Scientist: The target is U6 snRNA-associated Sm-like protein LSm3, with the sequence: MAELRTIQLPIDLIKLALDEPVLVKLRGNRILKGKLHAYDEHLNMILGNVTESITSVSEDSSLTETKRNVDMLFVRGDGVILVSPSVAP

The starting nanobody is: QVQLQESGGGLVQAGGSLRLSCAASGNISGIVVMGWYRQAPGKEREFVAGILRTIPFYADSVKGRFTISRDNAKNTVYLQMNSLKPEDTAVYYCAAIKDGYYMDYWGQGTQVTVSS

This is the structural model for those sequences.
Amino acid sequence: MAELRTIQLPIDLIKLALDEPVLVKLRGNRILKGKLHAYDEHLNMILGNVTESITSVSEDSSLTETKRNVDMLFVRGDGVILVSPSVAP
Amino acid sequence: QVQLQESGGGLVQAGGSLRLSCAASGNISGIVVMGWYRQAPGKEREFVAGILRTIPFYADSVKGRFTISRDNAKNTVYLQMNSLKPEDTAVYYCAAIKDGYYMDYWGQGTQVTVSS
């Protein structure tokens, strides 16, 4: 069976991803991959060793992807669309 | 605006303890993350410890030795530093997140010196 690489986690199961790699999709076509250091009941999160990918539309309607690496990133819960483990079980 | 004021730095012998404080003032509503960074001479500033609401998190190099805590009534965070080593010598900066994804506000720093 092909493995699903993106599985949305219910908030009660996010604790299982503590100290593990996660993928977080944010509003604004922003995807984060990093280690989950902490979270709260509002899905505010602290990620470490983060790769951030942002997709935007240029004036000529082409897609532009900006990637960067960040040692530590605070994620506001009000912008979170989904959280999934980076490795399928 | 937010002002952060550190205190509690000083000189301490290796193996000793020190407690840093950071008081936040000004327009502090909406601050959910506060924490500590440090910078040794000639090195990049590095993360030490933070607190997301009541949930602490730490750099691997200080886990088990440092404890961060928060007094919401005083809008103050504390860094209890135990089992100090000479490599902990640095200027320690308090930081907070209010409006962005990164630490938006910084204190002026307090010197911690650990002698062998």

Colleague: All structures and binding outcomes here are computed predictions, and none comes from an assay.

Scientist: Numbering sequentially along each chain, the first step is p.Phe57Met in the nanobody's CDR2. What does that phenylalanine touch, and how does the swap fare?

Colleague: It rests against the target's His37, Ala38, Ile46 and Met72. The swap is a predicted loss, so the starting design remains the current lead. No reliable binding pose emerges, perhaps because flexible methionine cannot replace a flat, rigid ring.

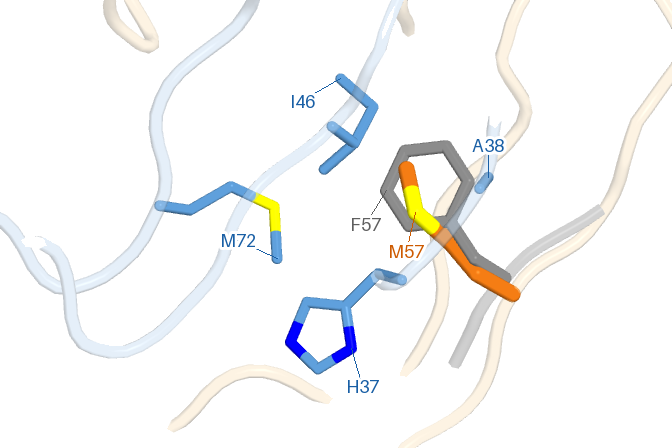
The p.Phe57Met swap near target His37, Ala38, Ile46 and Met72, with the old side chain gray, the new one orange and target residues blue. Here and below, any dashes link polar atoms that lie close in one sampled model; the text goes by what most predictions agree on, which may be fewer bonds.

Scientist: What about p.Ile97Phe in CDR3?

Colleague: Ile97 lies against the target's Phe74. The variant ranks lower and is dropped. Its ring reaches target Ile46 and Leu73 as well as Phe74, so touching more residues does not guarantee a better fit.

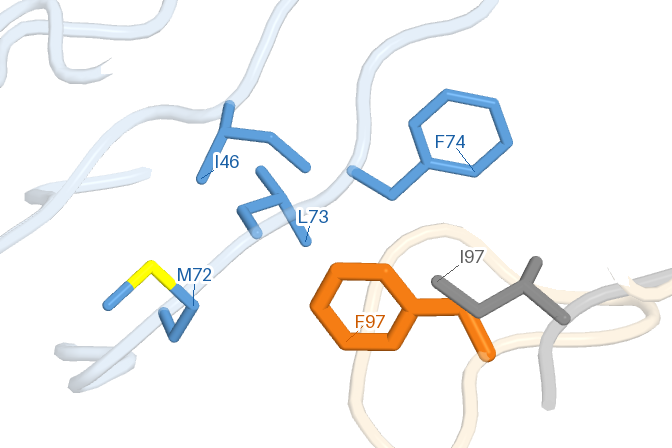
The p.Ile97Phe swap beside target Ile46, Leu73 and Phe74.

Scientist: And p.Tyr101Val, in the same loop?

Colleague: Tyr101 touches target Leu73, and its backbone hydrogen-bonds to the backbone of Phe74. Predicted affinity increases, making this the current lead. Valine keeps that bond and meets both Leu73 and Phe74, while binder Leu52 also reaches Phe74. The smaller side chain may let this version settle more snugly.

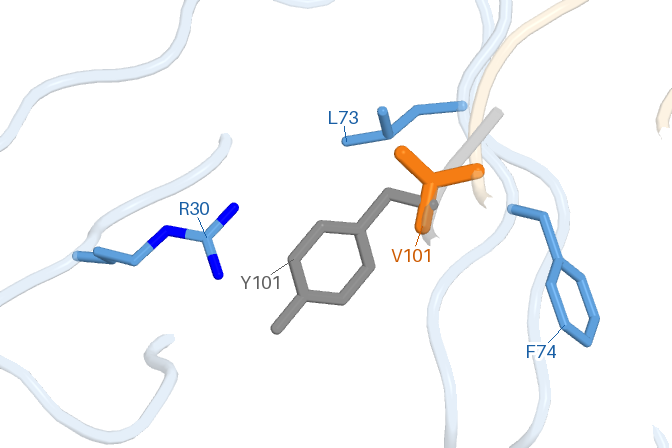
The p.Tyr101Val swap beside target Leu73 and Phe74.

Scientist: Next come p.Val33Thr in CDR1, with p.Leu52Tyr and p.Ile55Pro in CDR2.

Colleague: On the target, Val33 touches Ile46, Leu52 meets Ala38, Ile46 and Phe74, and Ile55 meets Asp40. The result is a large predicted loss, with no dependable pose, and the lead stands. Hydroxyls near a greasy patch could be costly, and proline could bend the loop, but these effects can't be separated.

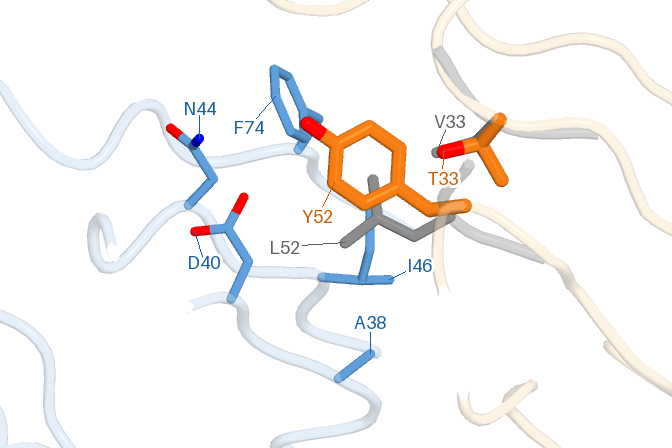
The p.Leu52Tyr and p.Val33Thr swaps, overlaid on the lead's pose near target Ala38, Ile46 and Phe74.

Scientist: How do p.Ile97Val, p.Gly100Thr and p.Tyr102Phe do together in CDR3?

Colleague: Ile97 contacts target Phe74, which Gly100 only grazes. Tyr102 hydrogen-bonds to target Arg68 and lies against Val70 and Leu73. This combination ranks far worse and is set aside. Its placement is uncertain. It shortens a hydrophobic side chain, restricts a flexible backbone and removes a hydroxyl, and any of those might contribute.

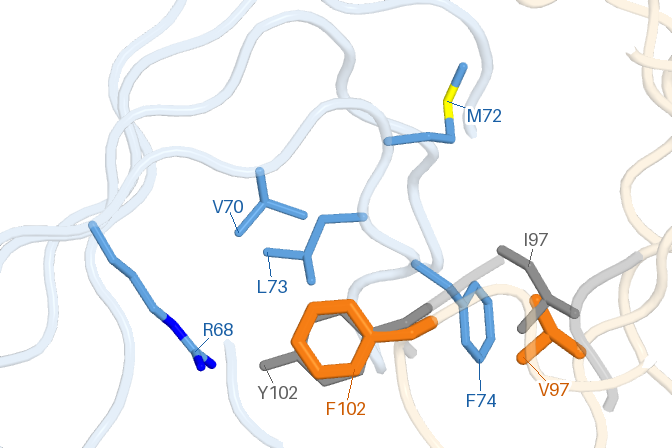
The p.Tyr102Phe and p.Ile97Val swaps near target Arg68, Val70, Leu73 and Phe74.

Scientist: Then p.Phe57Leu and p.Tyr58Asn in CDR2, plus p.Val101Thr?

Colleague: Phe57 covers target His37, Ala38, Ile46 and Met72, while Tyr58 has no lasting contact. Val101 sits against target Leu73 and Phe74, with its backbone bond to the latter. Predicted binding is greatly reduced, so none is kept. There is no trustworthy pose. Removing the ring at 57 is a suspect, given the methionine result, but this step doesn't isolate it.

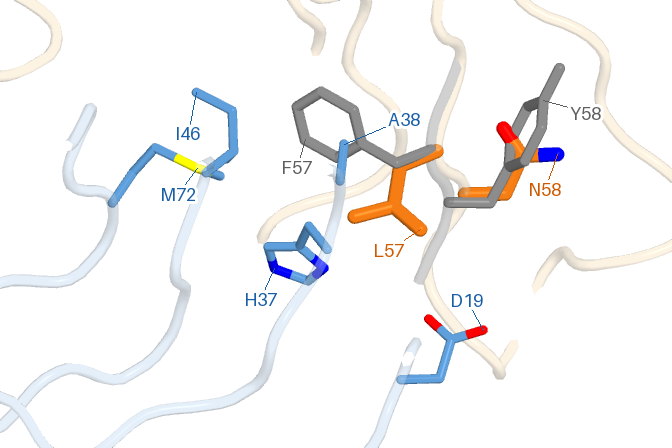
The p.Phe57Leu and p.Tyr58Asn swaps, overlaid on the lead's pose near target His37, Ala38, Ile46 and Met72.

Scientist: What does p.Tyr102Thr do alone?

Colleague: It removes the tyrosine that bonds to target Arg68 and touches Val70 and Leu73. Predicted binding is essentially unchanged, and the lead keeps tyrosine. Threonine only brushes target Val70, Met72 and Leu73, suggesting that the hydrogen bond is dispensable.

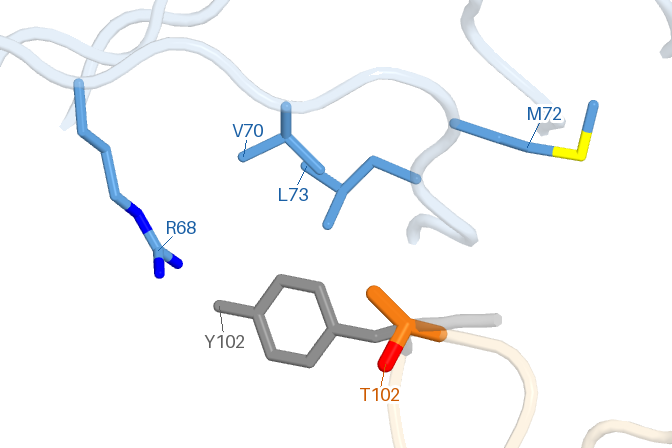
The p.Tyr102Thr swap near target Arg68, Val70, Met72 and Leu73.

Scientist: Back in CDR2, how about p.Leu52Phe?

Colleague: Leu52 contacts target Ala38, Ile46 and Phe74. This is a predicted gain and becomes the current lead, with Val101 retained. Phenylalanine keeps those partners and adds target Tyr39 and Asp40, although binder Phe57 loses touch with Ala38. A broad nonpolar ring probably covers this strand surface more fully.

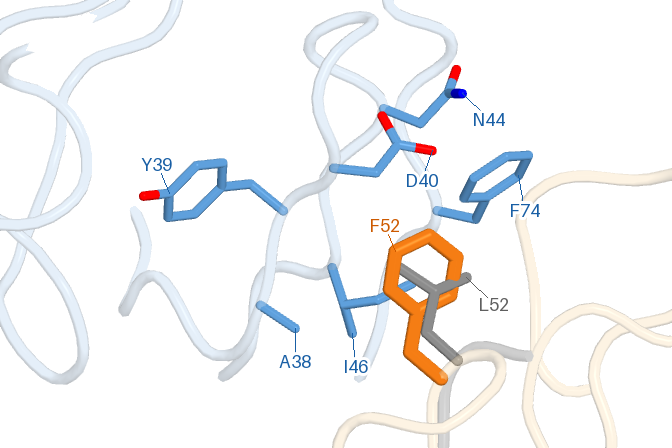
The p.Leu52Phe swap against target Ala38, Tyr39, Asp40, Ile46 and Phe74.

Scientist: Now p.Met34Val in CDR1, with the reversions p.Phe52Leu and p.Val101Tyr.

Colleague: Met34 has no persistent target contact. Phe52 spans target Ala38, Tyr39, Asp40, Ile46 and Phe74, and Val101 meets Leu73 and Phe74. Predicted affinity decreases, so the lead holds. Val34 stays off the target. Leu52 misses Asp40, though binder Ile55 picks it up and Phe57 regains Ala38. Tyr101 keeps the backbone bond, but its side chain meets target Arg76 instead. Undoing earlier gains plausibly explains the drop, with Val34's share unknown.

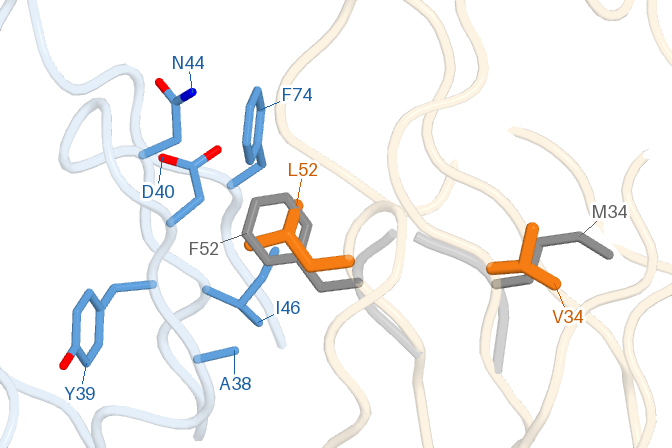
The p.Phe52Leu and p.Met34Val swaps near target Ala38, Tyr39, Asp40, Ile46 and Phe74.

Scientist: What happens with p.Val33Ile?

Colleague: Val33 rests on target Ile46. The swap ranks worse and is discarded. Isoleucine touches the same residue, so the contacts don't explain the difference.

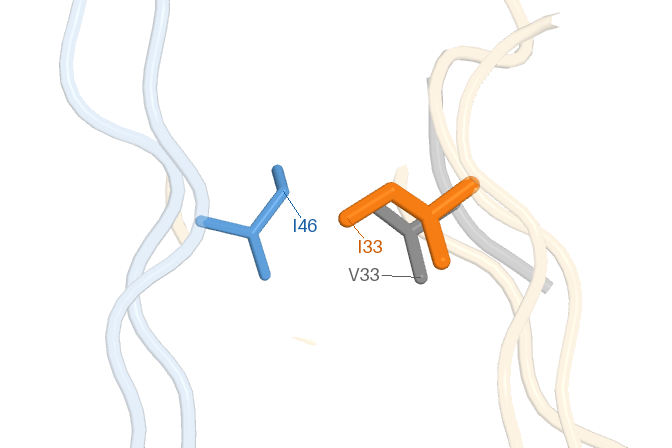
The p.Val33Ile swap beside target Ile46.

Scientist: And p.Phe52Val?

Colleague: The ring being replaced stretches from target Ala38, Tyr39 and Asp40 to Ile46 and Phe74. Predicted affinity decreases sharply, and Phe52 stays. The variant cannot be placed with confidence. Valine is probably too short to span that surface.

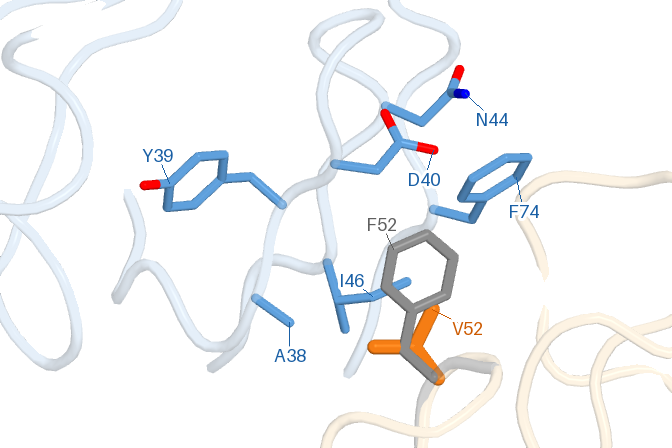
The p.Phe52Val swap, overlaid on the lead's pose near target Ala38, Tyr39, Asp40, Ile46 and Phe74.

Scientist: How does p.Phe52Pro compare?

Colleague: It replaces the same ring over the same patch. Proline ranks far below the current lead and is dropped, again without a reliable pose. It offers little reach and may also distort the CDR2 backbone.

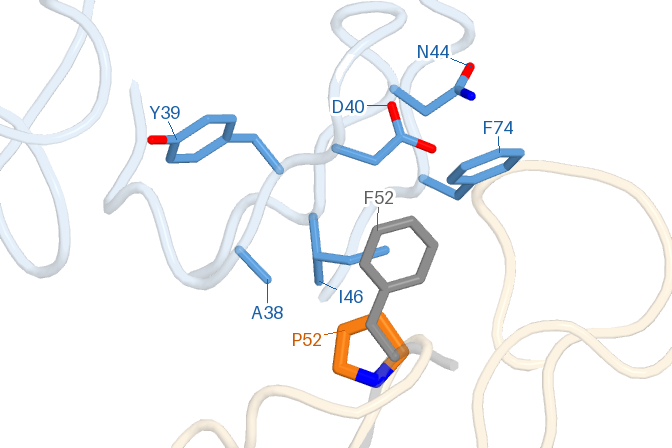
The p.Phe52Pro swap, overlaid on the lead's pose near target Ala38, Tyr39, Asp40, Ile46 and Phe74.

Scientist: In CDR3, what of p.Ile97Leu, p.Tyr102Arg and p.Met103Phe?

Colleague: On the target, Ile97 touches Phe74, Tyr102 engages Arg68, Val70 and Leu73, and Met103 touches Met72. Together they give a predicted loss and aren't carried forward. Leu97 and Phe103 keep their partners, but Arg102 merely skims Met72. Binder Asp99 gains contact with Phe74 and a salt bridge to target Arg76, while Val101 loses its backbone bond. The loop seems to shift unfavorably, though no single swap can be blamed.

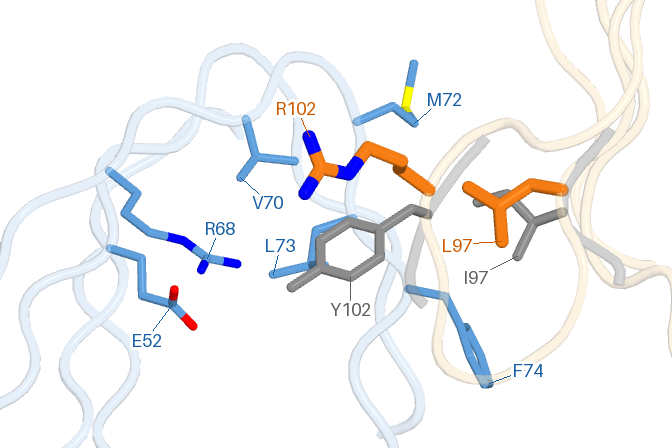
The p.Tyr102Arg and p.Ile97Leu swaps near target Arg68, Val70, Met72, Leu73 and Phe74.

Scientist: Next is p.Phe57Val.

Colleague: In the current lead, Phe57 lies against target His37, Ile46 and Met72. Valine brings a large predicted loss and is rejected. No convincing pose forms, which fits a site needing a broad side chain.

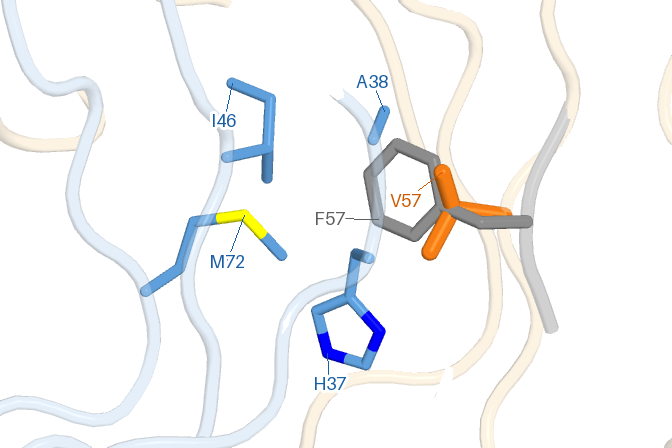
The p.Phe57Val swap near target His37, Ile46 and Met72.

Scientist: What about p.Ile28Thr and p.Val33Leu in CDR1, along with p.Val101Tyr?

Colleague: Ile28 has no consistent target contact, and Val33 touches target Ile46. Val101 meets target Leu73 and Phe74 and makes the backbone bond. Predicted binding is improved, and all three enter the current lead alongside Phe52. Thr28 stays off the target, Leu33 reaches Met72 as well as Ile46, and Tyr101 keeps the bond while contacting Phe74 and Arg76.

Scientist: But valine ranked above tyrosine at 101 earlier.

Colleague: It did, with different neighbors. The preference may depend on context, or the other swaps may outweigh a cost. Leucine's reach is a plausible contributor, but nothing isolates it.

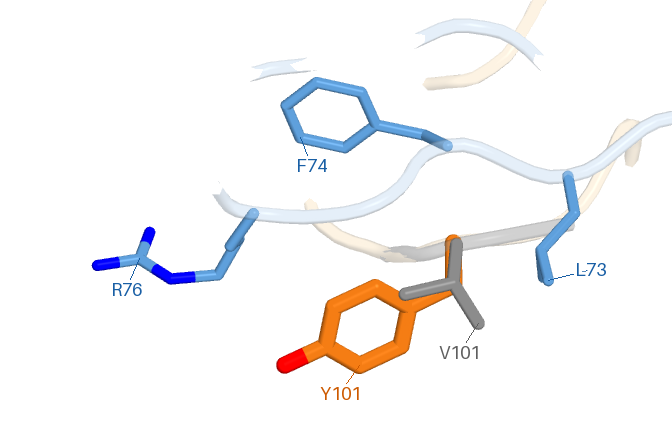
The p.Val101Tyr swap beside target Leu73, Phe74 and Arg76.

Scientist: How does p.Tyr102Trp fare?

Colleague: Tyr102 still bonds to target Arg68 and rests on Val70 and Leu73. Tryptophan ranks lower, so tyrosine stays. The new ring makes only glancing contact with those residues and Met72. Since small threonine was tolerated, awkward bulk is a likelier cause than the missing bond.

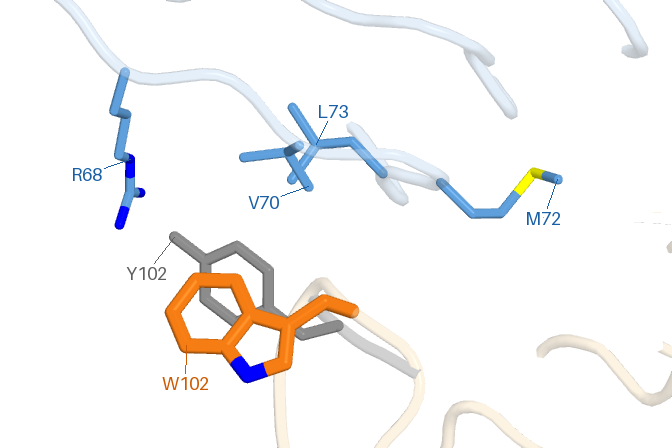
The p.Tyr102Trp swap near target Arg68, Val70, Met72 and Leu73.

Scientist: And p.Phe57Leu, this time by itself?

Colleague: Phe57 bridges target His37, Ile46 and Met72. Predicted binding is strongly reduced, and the lead is retained. Leucine keeps His37 and Ile46 but loses Met72. Taken with methionine and valine, this suggests that hydrophobicity is not enough without the ring's shape.

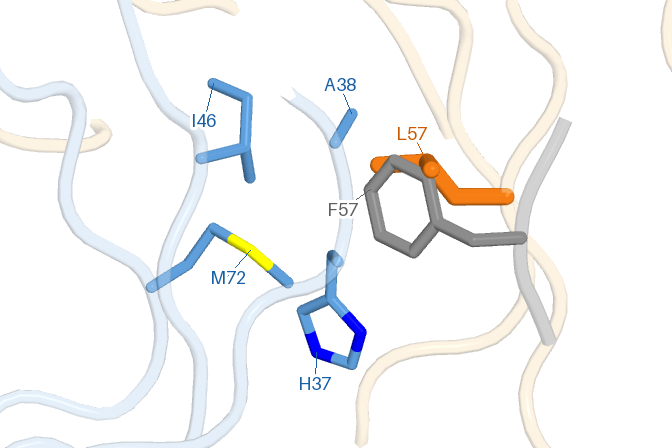
The p.Phe57Leu swap near target His37, Ile46 and Met72.

Scientist: What about p.Ile97Leu alone?

Colleague: Ile97 sits against target Phe74. Predicted affinity decreases, so isoleucine remains. Leucine still touches Phe74, but binder Tyr101 loses its packing there and Met103 loses target Met72. Isoleucine's branching may help position the rest of CDR3.

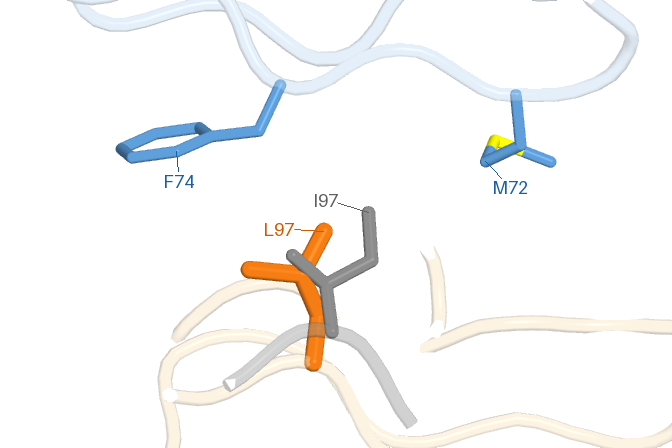
The p.Ile97Leu swap near target Met72 and Phe74.

Scientist: And p.Val32Ile in CDR1?

Colleague: Val32 also touches target Phe74. The variant ranks about level with the current lead, which keeps valine. Isoleucine makes the same contact, and its extra carbon apparently adds little.

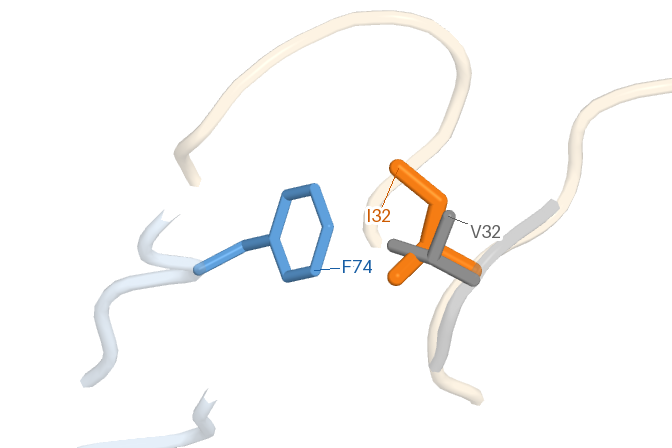
The p.Val32Ile swap beside target Phe74.

Scientist: Which design comes out best overall?

Colleague: The one carrying p.Ile28Thr, p.Val33Leu and p.Leu52Phe, with position 101 back at its original tyrosine. It ranks far higher than the start, and its interface is predicted with confidence. Its sequence is: QVQLQESGGGLVQAGGSLRLSCAASGNTSGIVLMGWYRQAPGKEREFVAGIFRTIPFYADSVKGRFTISRDNAKNTVYLQMNSLKPEDTAVYYCAAIKDGYYMDYWGQGTQVTVSS

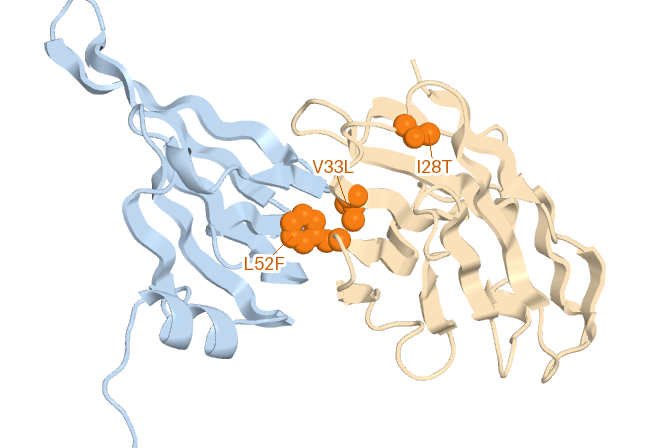
The final complex, with the target pale blue, the binder pale orange and side chains that differ from the start as orange spheres.

Scientist: So what does this target want from a binder?

Colleague: The predictions favor close-fitting nonpolar side chains over the target's strands, around Ile46, Met72 and Phe74. On the binder, that means phenylalanine at 52 and 57, and isoleucine at 97. Leucine at 33 belongs to the best combination, and valine or isoleucine serves at 32. Position 101 can hold valine or tyrosine, depending perhaps on its neighbors, and both form the backbone bond to target Phe74. Position 102 accepts tyrosine or threonine.

Binder Phe47 and Met103 also cover target Met72. Among the modelled polar contacts, binder Tyr37 hydrogen-bonds to target Asp71, and binder Arg53, Asp60 and Lys63 form salt bridges with target Asp40, Lys35 and Asp19, respectively. Asp60 and Lys63 also sit near like charges, and no step tests these polar pairs.

The predictions disfavor smaller, nonaromatic residues at 52 or 57, leucine or phenylalanine at 97, isoleucine at 33 and tryptophan at 102. On this surface, shape appears to matter more than added bulk.